# Tuning an antibody Fv against a sterol carrier protein

The target is a sterol carrier protein of the SCP-2 family. The antibody Fv studied here sits on a site that combines a largely hydrophobic helix, a more polar set of strands, and nearby loops.

Target sequence: MSQTLDTLRSRFNPDAAQGMHEIFQFHFSDTEDHYVVIDDGALDIQQGEHDDPSVSLSMSSDTLKGIMTGDINGMTAFMTGKLKATGNIMLATRLTELFPEK

Starting Fv: VH: QVQLQQSGPRLVRPSQTLSLTCAISGDSISNSFARWSWIRQSPSRGLEWLGRTVLFGSVYNDYAVSVKSRITVNPDTSRNQFTLQLNSVTPEDTALYYCAREDVLTDEYYNALDYWGQGTLVTVSS VL: QSALTQPASVSGSPGQSITISCTGTSSDKGRLNYLSWYQQHPDKAPKVLLYEVSKRPSGVSSRFSGSKSGNTASLTISGLQAEDQADYHCSSDLVGGQWVFGGGTKLTVL

A model of the two together, with the target as the first chain:
Amino acid sequence: MSQTLDTLRSRFNPDAAQGMHEIFQFHFSDTEDHYVVIDDGALDIQQGEHDDPSVSLSMSSDTLKGIMTGDINGMTAFMTGKLKATGNIMLATRLTELFPEK
Amino acid sequence: QVQLQQSGPRLVRPSQTLSLTCAISGDSISNSFARWSWIRQSPSRGLEWLGRTVLFGSVYNDYAVSVKSRITVNPDTSRNQFTLQLNSVTPEDTALYYCAREDVLTDEYYNALDYWGQGTLVTVSS
Amino acid sequence: QSALTQPASVSGSPGQSITISCTGTSSDKGRLNYLSWYQQHPDKAPKVLLYEVSKRPSGVSSRFSGSKSGNTASLTISGLQAEDQADYHCSSDLVGGQWVFGGGTKLTVL
Repeated sequence: MSQTLDTLRSRFNPDAAQGMHEIFQFHFSDTEDHYVVIDDGALDIQQGEHDDPSVSLSMSSDTLKGIMTGDINGMTAFMTGKLKATGNIMLATRLTELFPEK
Repeated sequence: QVQLQQSGPRLVRPSQTLSLTCAISGDSISNSFARWSWIRQSPSRGLEWLGRTVLFGSVYNDYAVSVKSRITVNPDTSRNQFTLQLNSVTPEDTALYYCAREDVLTDEYYNALDYWGQGTLVTVSS
Repeated sequence: QSALTQPASVSGSPGQSITISCTGTSSDKGRLNYLSWYQQHPDKAPKVLLYEVSKRPSGVSSRFSGSKSGNTASLTISGLQAEDQADYHCSSDLVGGQWVFGGGTKLTVL
């Protein structure tokens, strides 16, 4: 998990996050939850649960890893139930823009 | 307005295959925002999810670990239905079987089993 | 195996409020955000009462409410009525493709 979070930090595109004020809550079935705060181009990743996330995403750590490596299509994961989302679900479509593959 | 109508035999002998059909009206088996499940109910185990099928470009199936080696769920787009096959049944497979729809990103039933069939009591007995 | 534990039975008198619990393991806490509740009258299929813990579909009485704290979700029925006598099931769609149901709770209205 920490390796996946380090990958998120390294991939973060601050230009895509300009003017964005959003909180992405990650619930993992097999490890500790984390939330990602994006505040006008700044990134902050914290362990635990945020009180008022913009969107909550639930998956296994293997599913997140597969999405980050491109082995798993994110929309397929959502439609088949490997990834669940609640809140402002359309924000999940911004993740590839915010954390582009290098 | 969505209705799920079940059909199939109510008596099956041990070691045979239990086969049930769920016909869909008011929705399509090809609806990418729906997942189609089989659930059974018995006094000893309560409600038990067995498996589901999802059509999203391809067919994706997921099965409960307890039956994974014996179960197949097949969609039939030409008849707008899906089937359950459970192989090598024993008397412990005696249950009231339901089909159900799970709603994905539509109205007010997100991540819930919002429409259920009428139920089919299947007895496994010699 | 069931990961959701419910009391086998609860009872209450007309007009009272009752609460039915649904408790997961410590590893279940994140998936309880997607917990649903179903009412099942004798000889009928279950009917969804609540989804995403506390959201109520159109046509379900506001007497039904839900909450979650830690690993425990709760269904509360206020203003208990005779027709509320039924079985109540909690369920969650586990991330990774499997639904799990609680053992069910029989509600008796005295």

Structures and binding effects alike come from computational prediction, and none is measured. Numbering runs sequentially along each chain, without an antibody scheme. Antibody residues are marked heavy or light, and the rest belong to the target.

Initially, heavy F33, F56, Y60 and V104 cover the helix from M75 to T80, while light Y34 and V95 lie against S58 and K84 on the strands. Salt bridges join heavy D62 to K82 and light D93 to K84. Each trial mutates the parent sequence, meaning the best design so far, and is compared with it.

## Trial 1: light R31M

What happens when a CDR-L1 arginine becomes an uncharged methionine?

Result: Light R31M is predicted to improve binding and enters the parent sequence. The arginine only grazes S29, and methionine makes no lasting contact, so the benefit may be indirect. Heavy R52 gains a hydrogen bond to the T80 backbone, while light Y34 gains one to the K84 backbone and rests against A85.

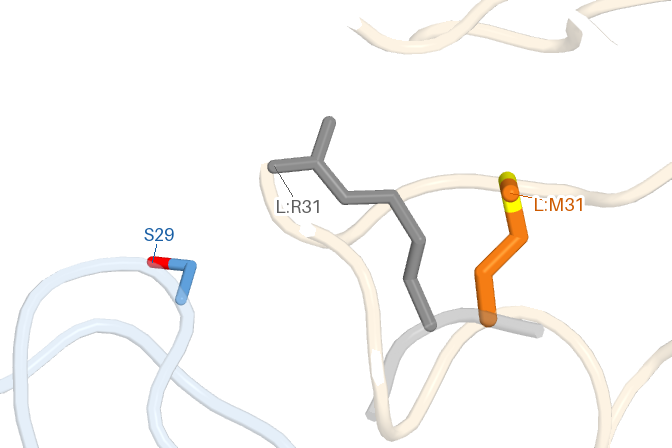
Light R31M near S29, with the old side chain gray, the new one orange and target residues blue. Only one of the repeated predictions is pictured each time, with dashes for its possible hydrogen bonds; the text counts only contacts that most of the models share.

## Trial 2: heavy R52K/E102G

How does lysine in CDR-H2 fare alongside glycine in CDR-H3?

Result: The pair comes out behind in the prediction and is dropped. Heavy K52 keeps the hydrogen bond to the T80 backbone, and heavy position 102 has no steady contact either way. Elsewhere, light Y34 leaves A85 and light G96 loses its backbone bond to G81. Glycine may loosen CDR-H3, but neither mutation is tested alone.

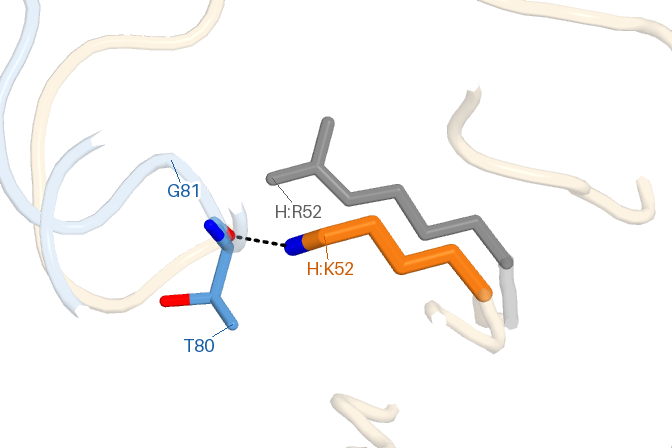
Heavy R52K with target T80 and G81.

## Trial 3: heavy S32D / light Y34K

What if CDR-H1 gains an aspartate while a CDR-L1 tyrosine becomes lysine?

Result: Predicted binding is severely impaired, and the parent sequence stays. Heavy position 32 just brushes M79 in both forms. Light Y34 lies against S58, K84, A85 and T86, hydrogen bonding to S58 and the K84 backbone, whereas lysine only touches T86 and bonds to the A85 backbone. Heavy R52 and Y110 also lose contacts. Replacing a broad ring with a positive charge near K84 is the likelier cause, though the aspartate may contribute.

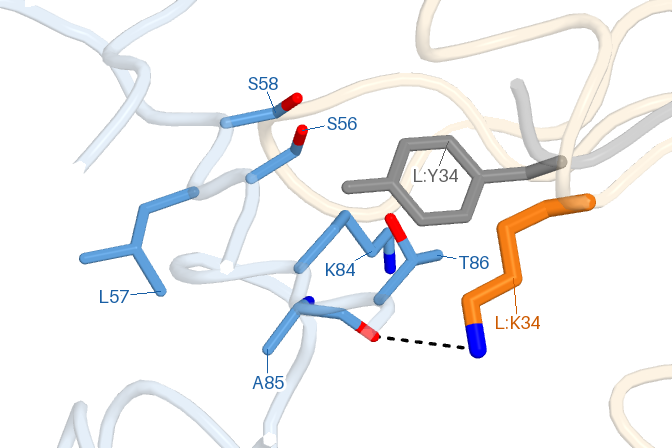
Light Y34K with target S56, L57, S58, K84, A85 and T86.

## Trial 4: light G96S

Does it matter if a CDR-L3 glycine becomes serine?

Result: Light G96S comes out ahead in the prediction and is carried forward. A backbone hydrogen bond to G81 gives way to a faint contact with K82, and light Y34 and heavy Y110 shed some contacts. In CDR-L1, however, light K29 now bonds to the S29 and T31 backbones and forms a salt bridge with D33. Serine is less flexible than glycine and may settle the light chain closer to this target loop.

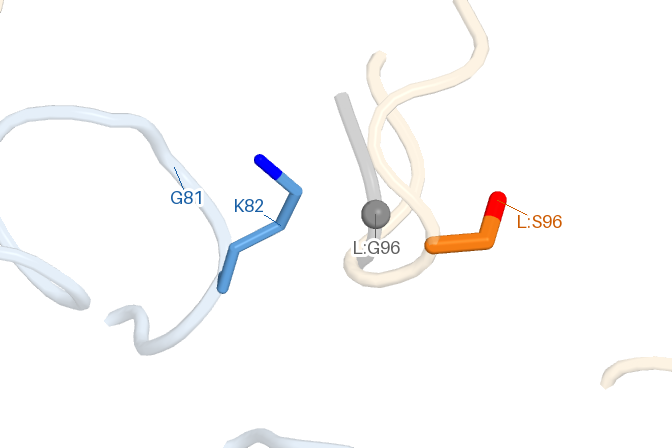
Light G96S with target G81 and K82.

## Trial 5: heavy N111E

What does a negative charge do in place of this CDR-H3 asparagine?

Result: Predicted binding is essentially unchanged, so the mutation is not kept. Asparagine hydrogen bonds to K84, while glutamate lies against it and forms a salt bridge. K84 already pairs with light D93, so another acid may have little to add.

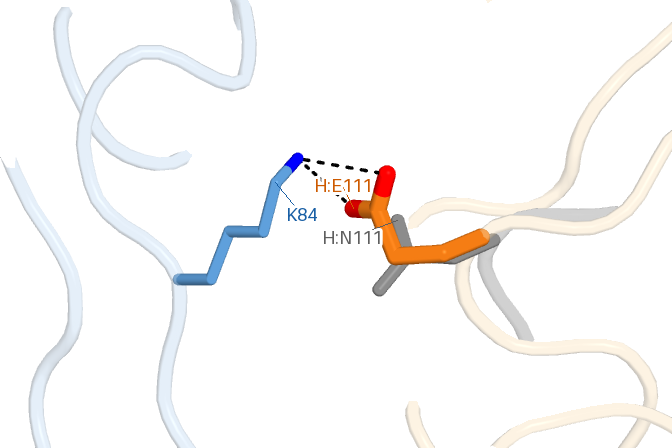
Heavy N111E with target K84.

## Trial 6: light S27D

How does aspartate compare with serine in CDR-L1?

Result: The two come out about level in the prediction, and serine stays. Either residue only skims S29, which suggests a peripheral position. Added contacts of heavy V104 with M79 and light D93 with K84 bring no clear benefit.

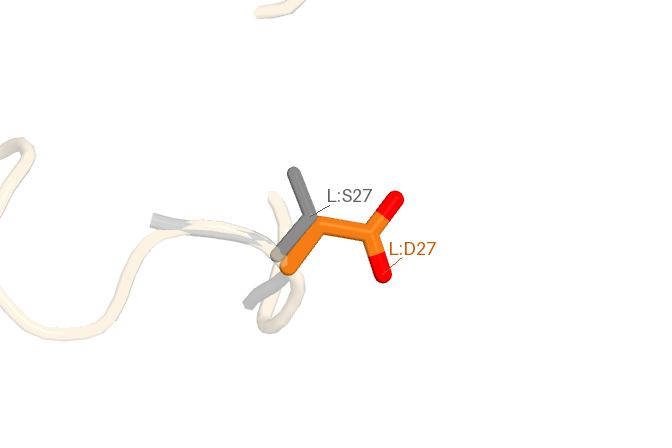
Light S27D, with no target residue close enough to be drawn.

## Trial 7: light D28G/G97S

What follows from adding a glycine to CDR-L1 and replacing one in CDR-L3?

Result: The combination is predicted to impair binding and is discarded. Light S97 turns a faint contact with K82 into a hydrogen bond, but light position 28 loses its slight touch on S29, and light K29 loses its bonds to the S29 and T31 backbones. A neighboring glycine may make that lysine's backbone too mobile, although the two mutations cannot be separated.

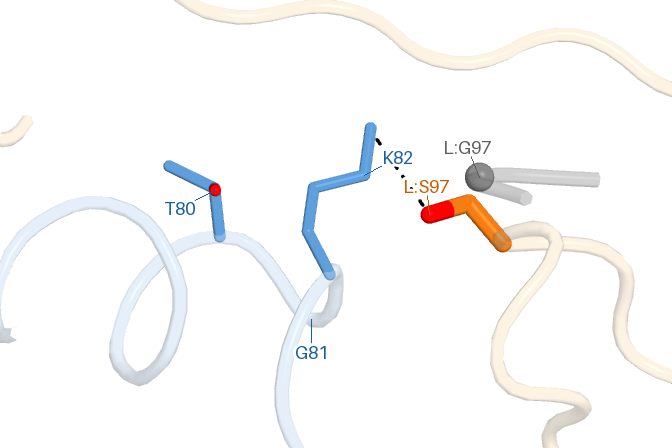
Light G97S with target T80, G81 and K82.

## Trial 8: light V95W

What happens when a CDR-L3 valine grows into tryptophan?

Result: Tryptophan falls behind in the prediction, so valine remains. Valine nestles among S58, M59, K82 and K84. The larger ring gives up K82 and reaches S29, while light K29 loses its backbone bond to S29. The extra bulk probably crowds the spot where CDR-L1 meets the target.

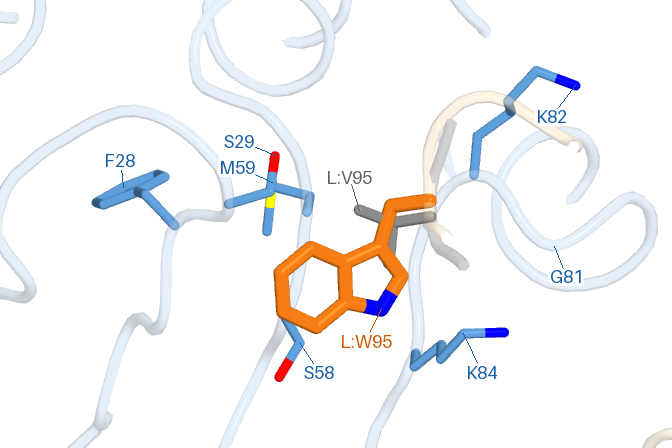
Light V95W with target F28, S29, S58, M59, G81, K82 and K84.

## Trial 9: light D28N

Does exchanging a CDR-L1 aspartate for its neutral amide matter?

Result: The prediction hardly moves, and the parent sequence is retained. Both residues lightly touch S29, so the charge appears dispensable. That points to flexibility, or to light G97S, as the cause of the setback in trial 7.

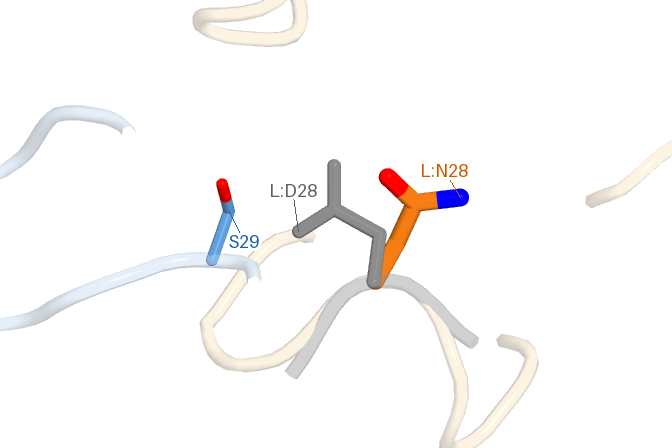
Light D28N with target S29.

## Trial 10: light V95F/S96E

How do phenylalanine and glutamate fare side by side in CDR-L3?

Result: Together they are predicted to impair binding, and neither is kept. Light F95 touches S29 but abandons all of valine's partners. Light E96 bonds through its backbone to K82, which serine only grazes, and light K29 loses its bonds to S29 and T31. The resemblance to trial 8 suggests that a ring fits poorly at light position 95, though glutamate may share the blame.

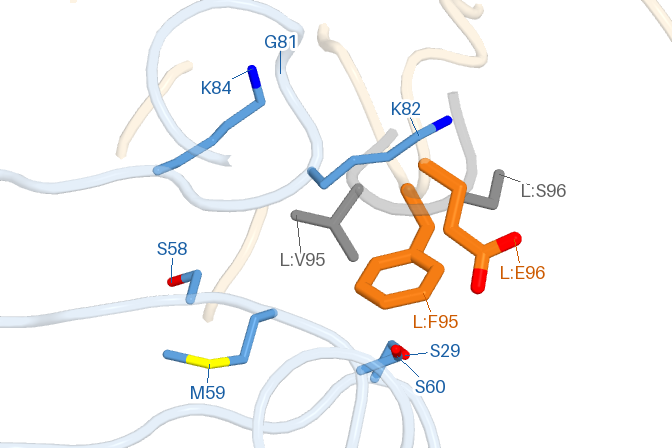
Light V95F/S96E with target S29, S58, M59, S60, G81, K82 and K84.

## Trial 11: light G30T/Y34F

What if, within CDR-L1, a glycine becomes threonine and a tyrosine loses its hydroxyl?

Result: This pair is predicted to improve binding and joins the parent sequence. Where glycine has no steady contact, light T30 sits against H27 and S58, and light D28 now rests on S29. Light F34 keeps the ring against S58 and K84 but lets go of T86. Threonine plausibly fills empty space over the strands, but the credit belongs to the pair.

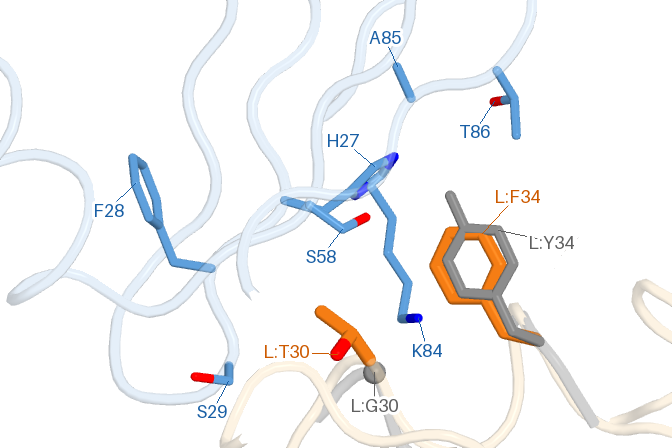
Light G30T/Y34F with target H27, F28, S29, S58, K84, A85 and T86.

## Trial 12: heavy V104P

What does proline do in place of a CDR-H3 valine?

Result: It makes no clear difference to predicted binding and is not adopted. Valine's contact with F78 disappears and proline finds no partner, while heavy Y110 settles against A85 and T86. The loss and gain may cancel.

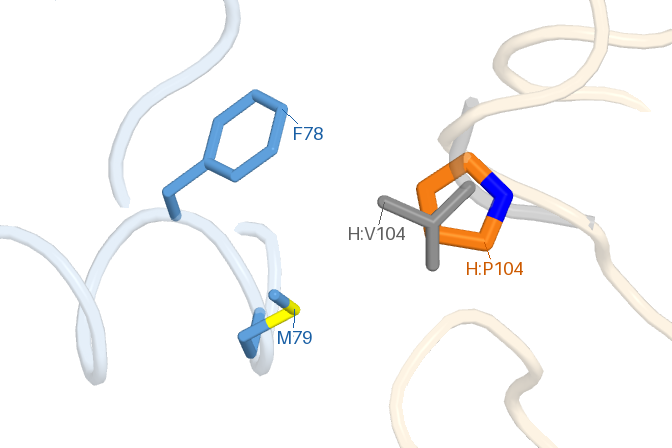
Heavy V104P with target F78 and M79.

## Trial 13: heavy L55I/L105Y

What comes of changing leucines to isoleucine in CDR-H2 and tyrosine in CDR-H3?

Result: The prediction is roughly a tie, and both leucines stay. Neither position holds the target steadily, before or after, which may explain the tolerance. Light K29 loses a bond to the F28 backbone, and light D93 adds contact with K84.

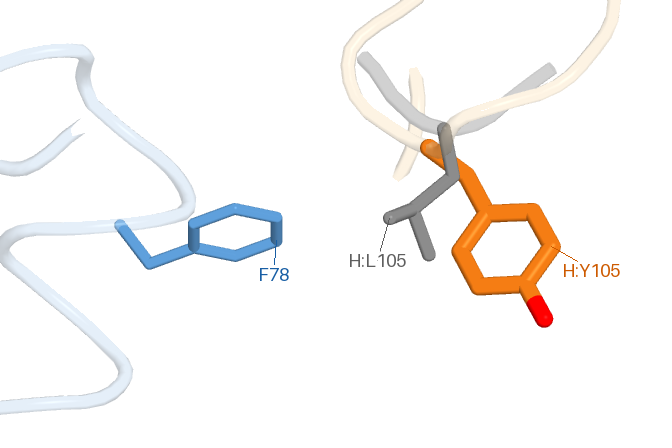
Heavy L105Y with target F78.

## Trial 14: heavy R35H/N111H

How do histidines fare in both CDR-H1 and CDR-H3?

Result: Predicted binding stays about the same, and the pair is set aside. Heavy H35 keeps arginine's bond to the M79 backbone and its contact with T80, but loses the bond to F78 and the like-charge approach to K84. Heavy H111 leans on K84 instead of hydrogen bonding to it. Reduced repulsion and a new bond from light N33 to S58 may offset the losses.

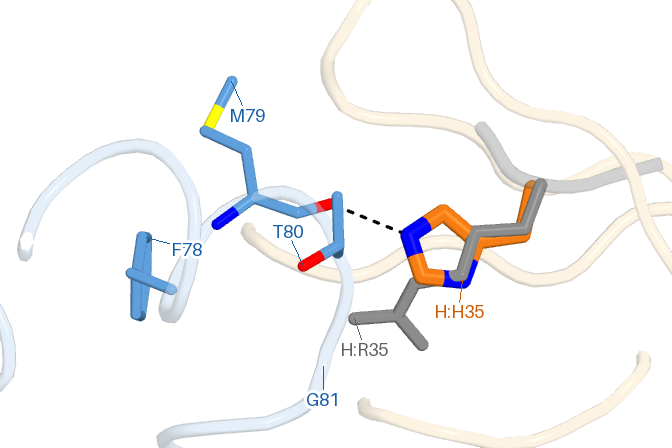
Heavy R35H with target F78, M79, T80 and G81.

## Trial 15: heavy F56Y/S58R

What happens when CDR-H2 gains a ring hydroxyl and an arginine?

Result: The variant runs about even with the parent sequence in the prediction and is not kept. Tyrosine covers M75, T76 and M79 as phenylalanine does, and neither residue at heavy position 58 engages the target steadily.

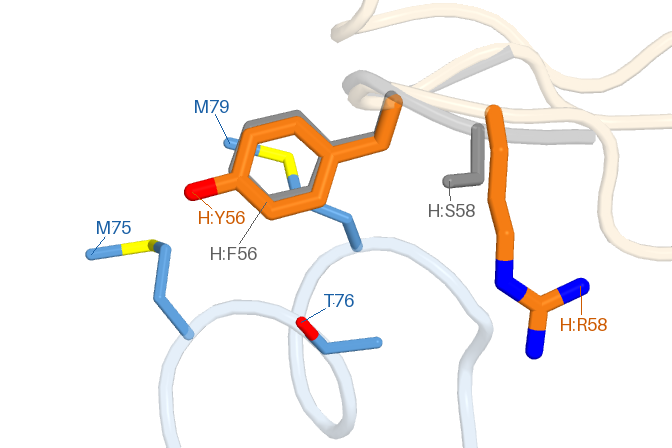
Heavy F56Y/S58R with target M75, T76 and M79.

## Trial 16: heavy N111H

What does the CDR-H3 histidine do alone?

Result: It leaves predicted binding much as it is, so asparagine remains. Packing replaces the hydrogen bond to K84, and the charge of heavy R35 no longer sits close to that lysine. With asparagine, glutamate and histidine faring alike, the type of contact here seems to matter little.

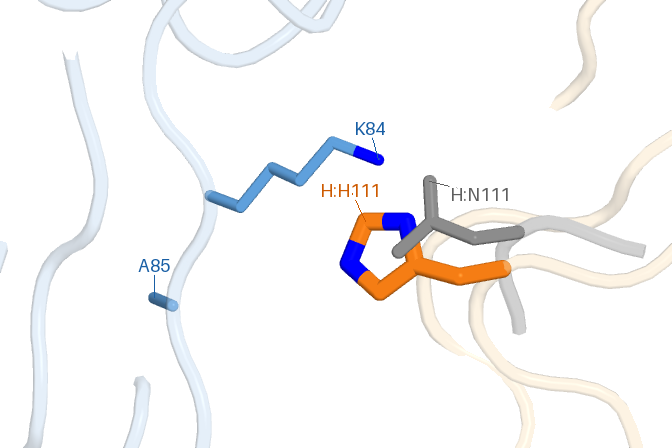
Heavy N111H with target K84 and A85.

## Trial 17: light L35I

Does moving the branch point of a CDR-L1 leucine have an effect?

Result: No real change in binding is predicted, and leucine stays. Neither isomer makes lasting contact with the target.

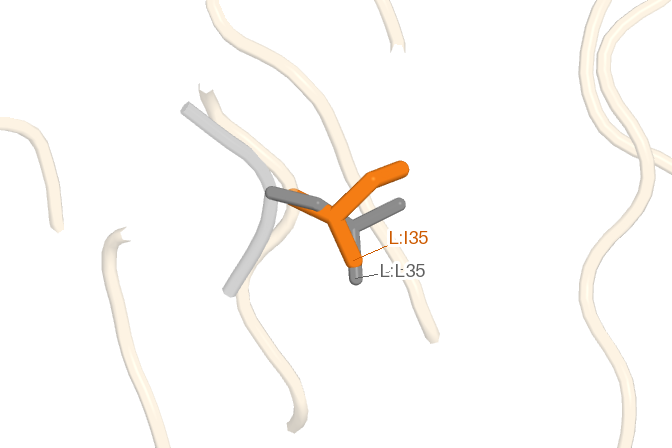
Light L35I, with no target residue near enough to be drawn.

## Trial 18: heavy F56Y

What does the CDR-H2 tyrosine do alone?

Result: It comes out about level in the prediction and is not adopted. Both rings lie on M75, T76 and M79, suggesting that the shared aromatic surface does the work and the hydroxyl adds little.

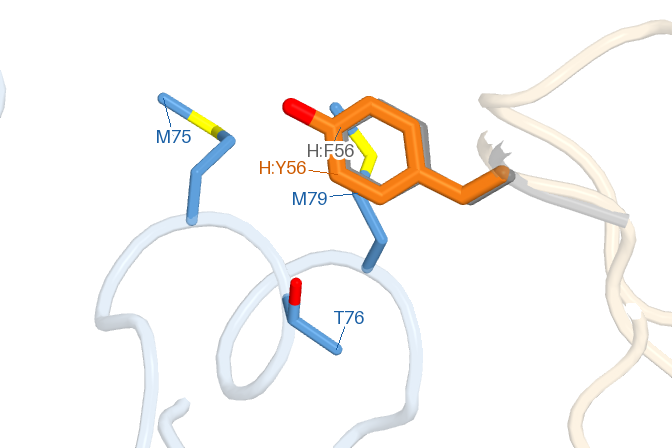
Heavy F56Y with target M75, T76 and M79.

## What this target wants from a binder

The best design is that of trial 11, carrying light G30T/R31M/Y34F/G96S. It comes out far ahead of the starting Fv, and its interface is predicted with confidence.

Final Fv: VH: QVQLQQSGPRLVRPSQTLSLTCAISGDSISNSFARWSWIRQSPSRGLEWLGRTVLFGSVYNDYAVSVKSRITVNPDTSRNQFTLQLNSVTPEDTALYYCAREDVLTDEYYNALDYWGQGTLVTVSS VL: QSALTQPASVSGSPGQSITISCTGTSSDKTMLNFLSWYQQHPDKAPKVLLYEVSKRPSGVSSRFSGSKSGNTASLTISGLQAEDQADYHCSSDLVSGQWVFGGGTKLTVL

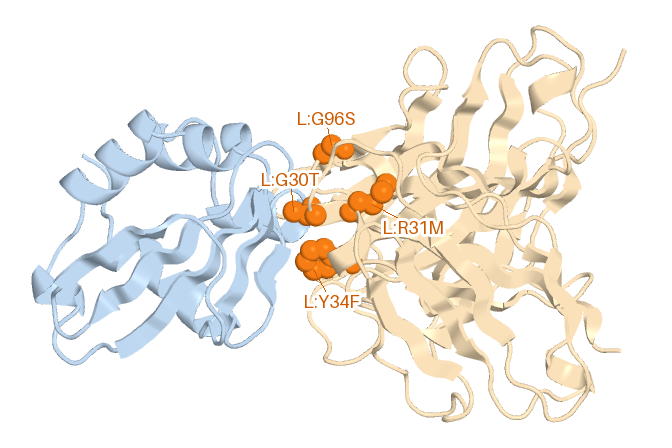
The final complex, with the target pale blue, the antibody pale orange and side chains that differ from the start as orange spheres.

On the helix, the predictions favor a design with aromatic cover: heavy F33, F56 and Y60 lie over M75, T76, M79 and T80, with tyrosine serving equally at heavy position 56. Heavy R35 bonds to the helix backbone, and the acids heavy D62 and light D93 pair with K82 and K84. Heavy F33, heavy Y60 and these acids are never mutated, so their importance is inferred from contacts alone.

The predicted gains all come from light chain mutations. The favored arrangement has light K29 bonded along the target backbone at F28, S29 and T31 and paired with D33, a threonine at light 30 against H27 and S58, an aromatic ring at light 34 over S58 and K84, and a compact valine at light 95. Methionine at light 31 and serine at light 96 appear to help indirectly.

The predictions argue against large rings at light 95 and, on the evidence of paired mutations only, against lysine at light 34 or glycine at light 28 or heavy 102. An added salt bridge or hydrogen bond does not ensure a gain, and every variant that breaks the backbone bond between light K29 and target S29 is predicted to bind worse.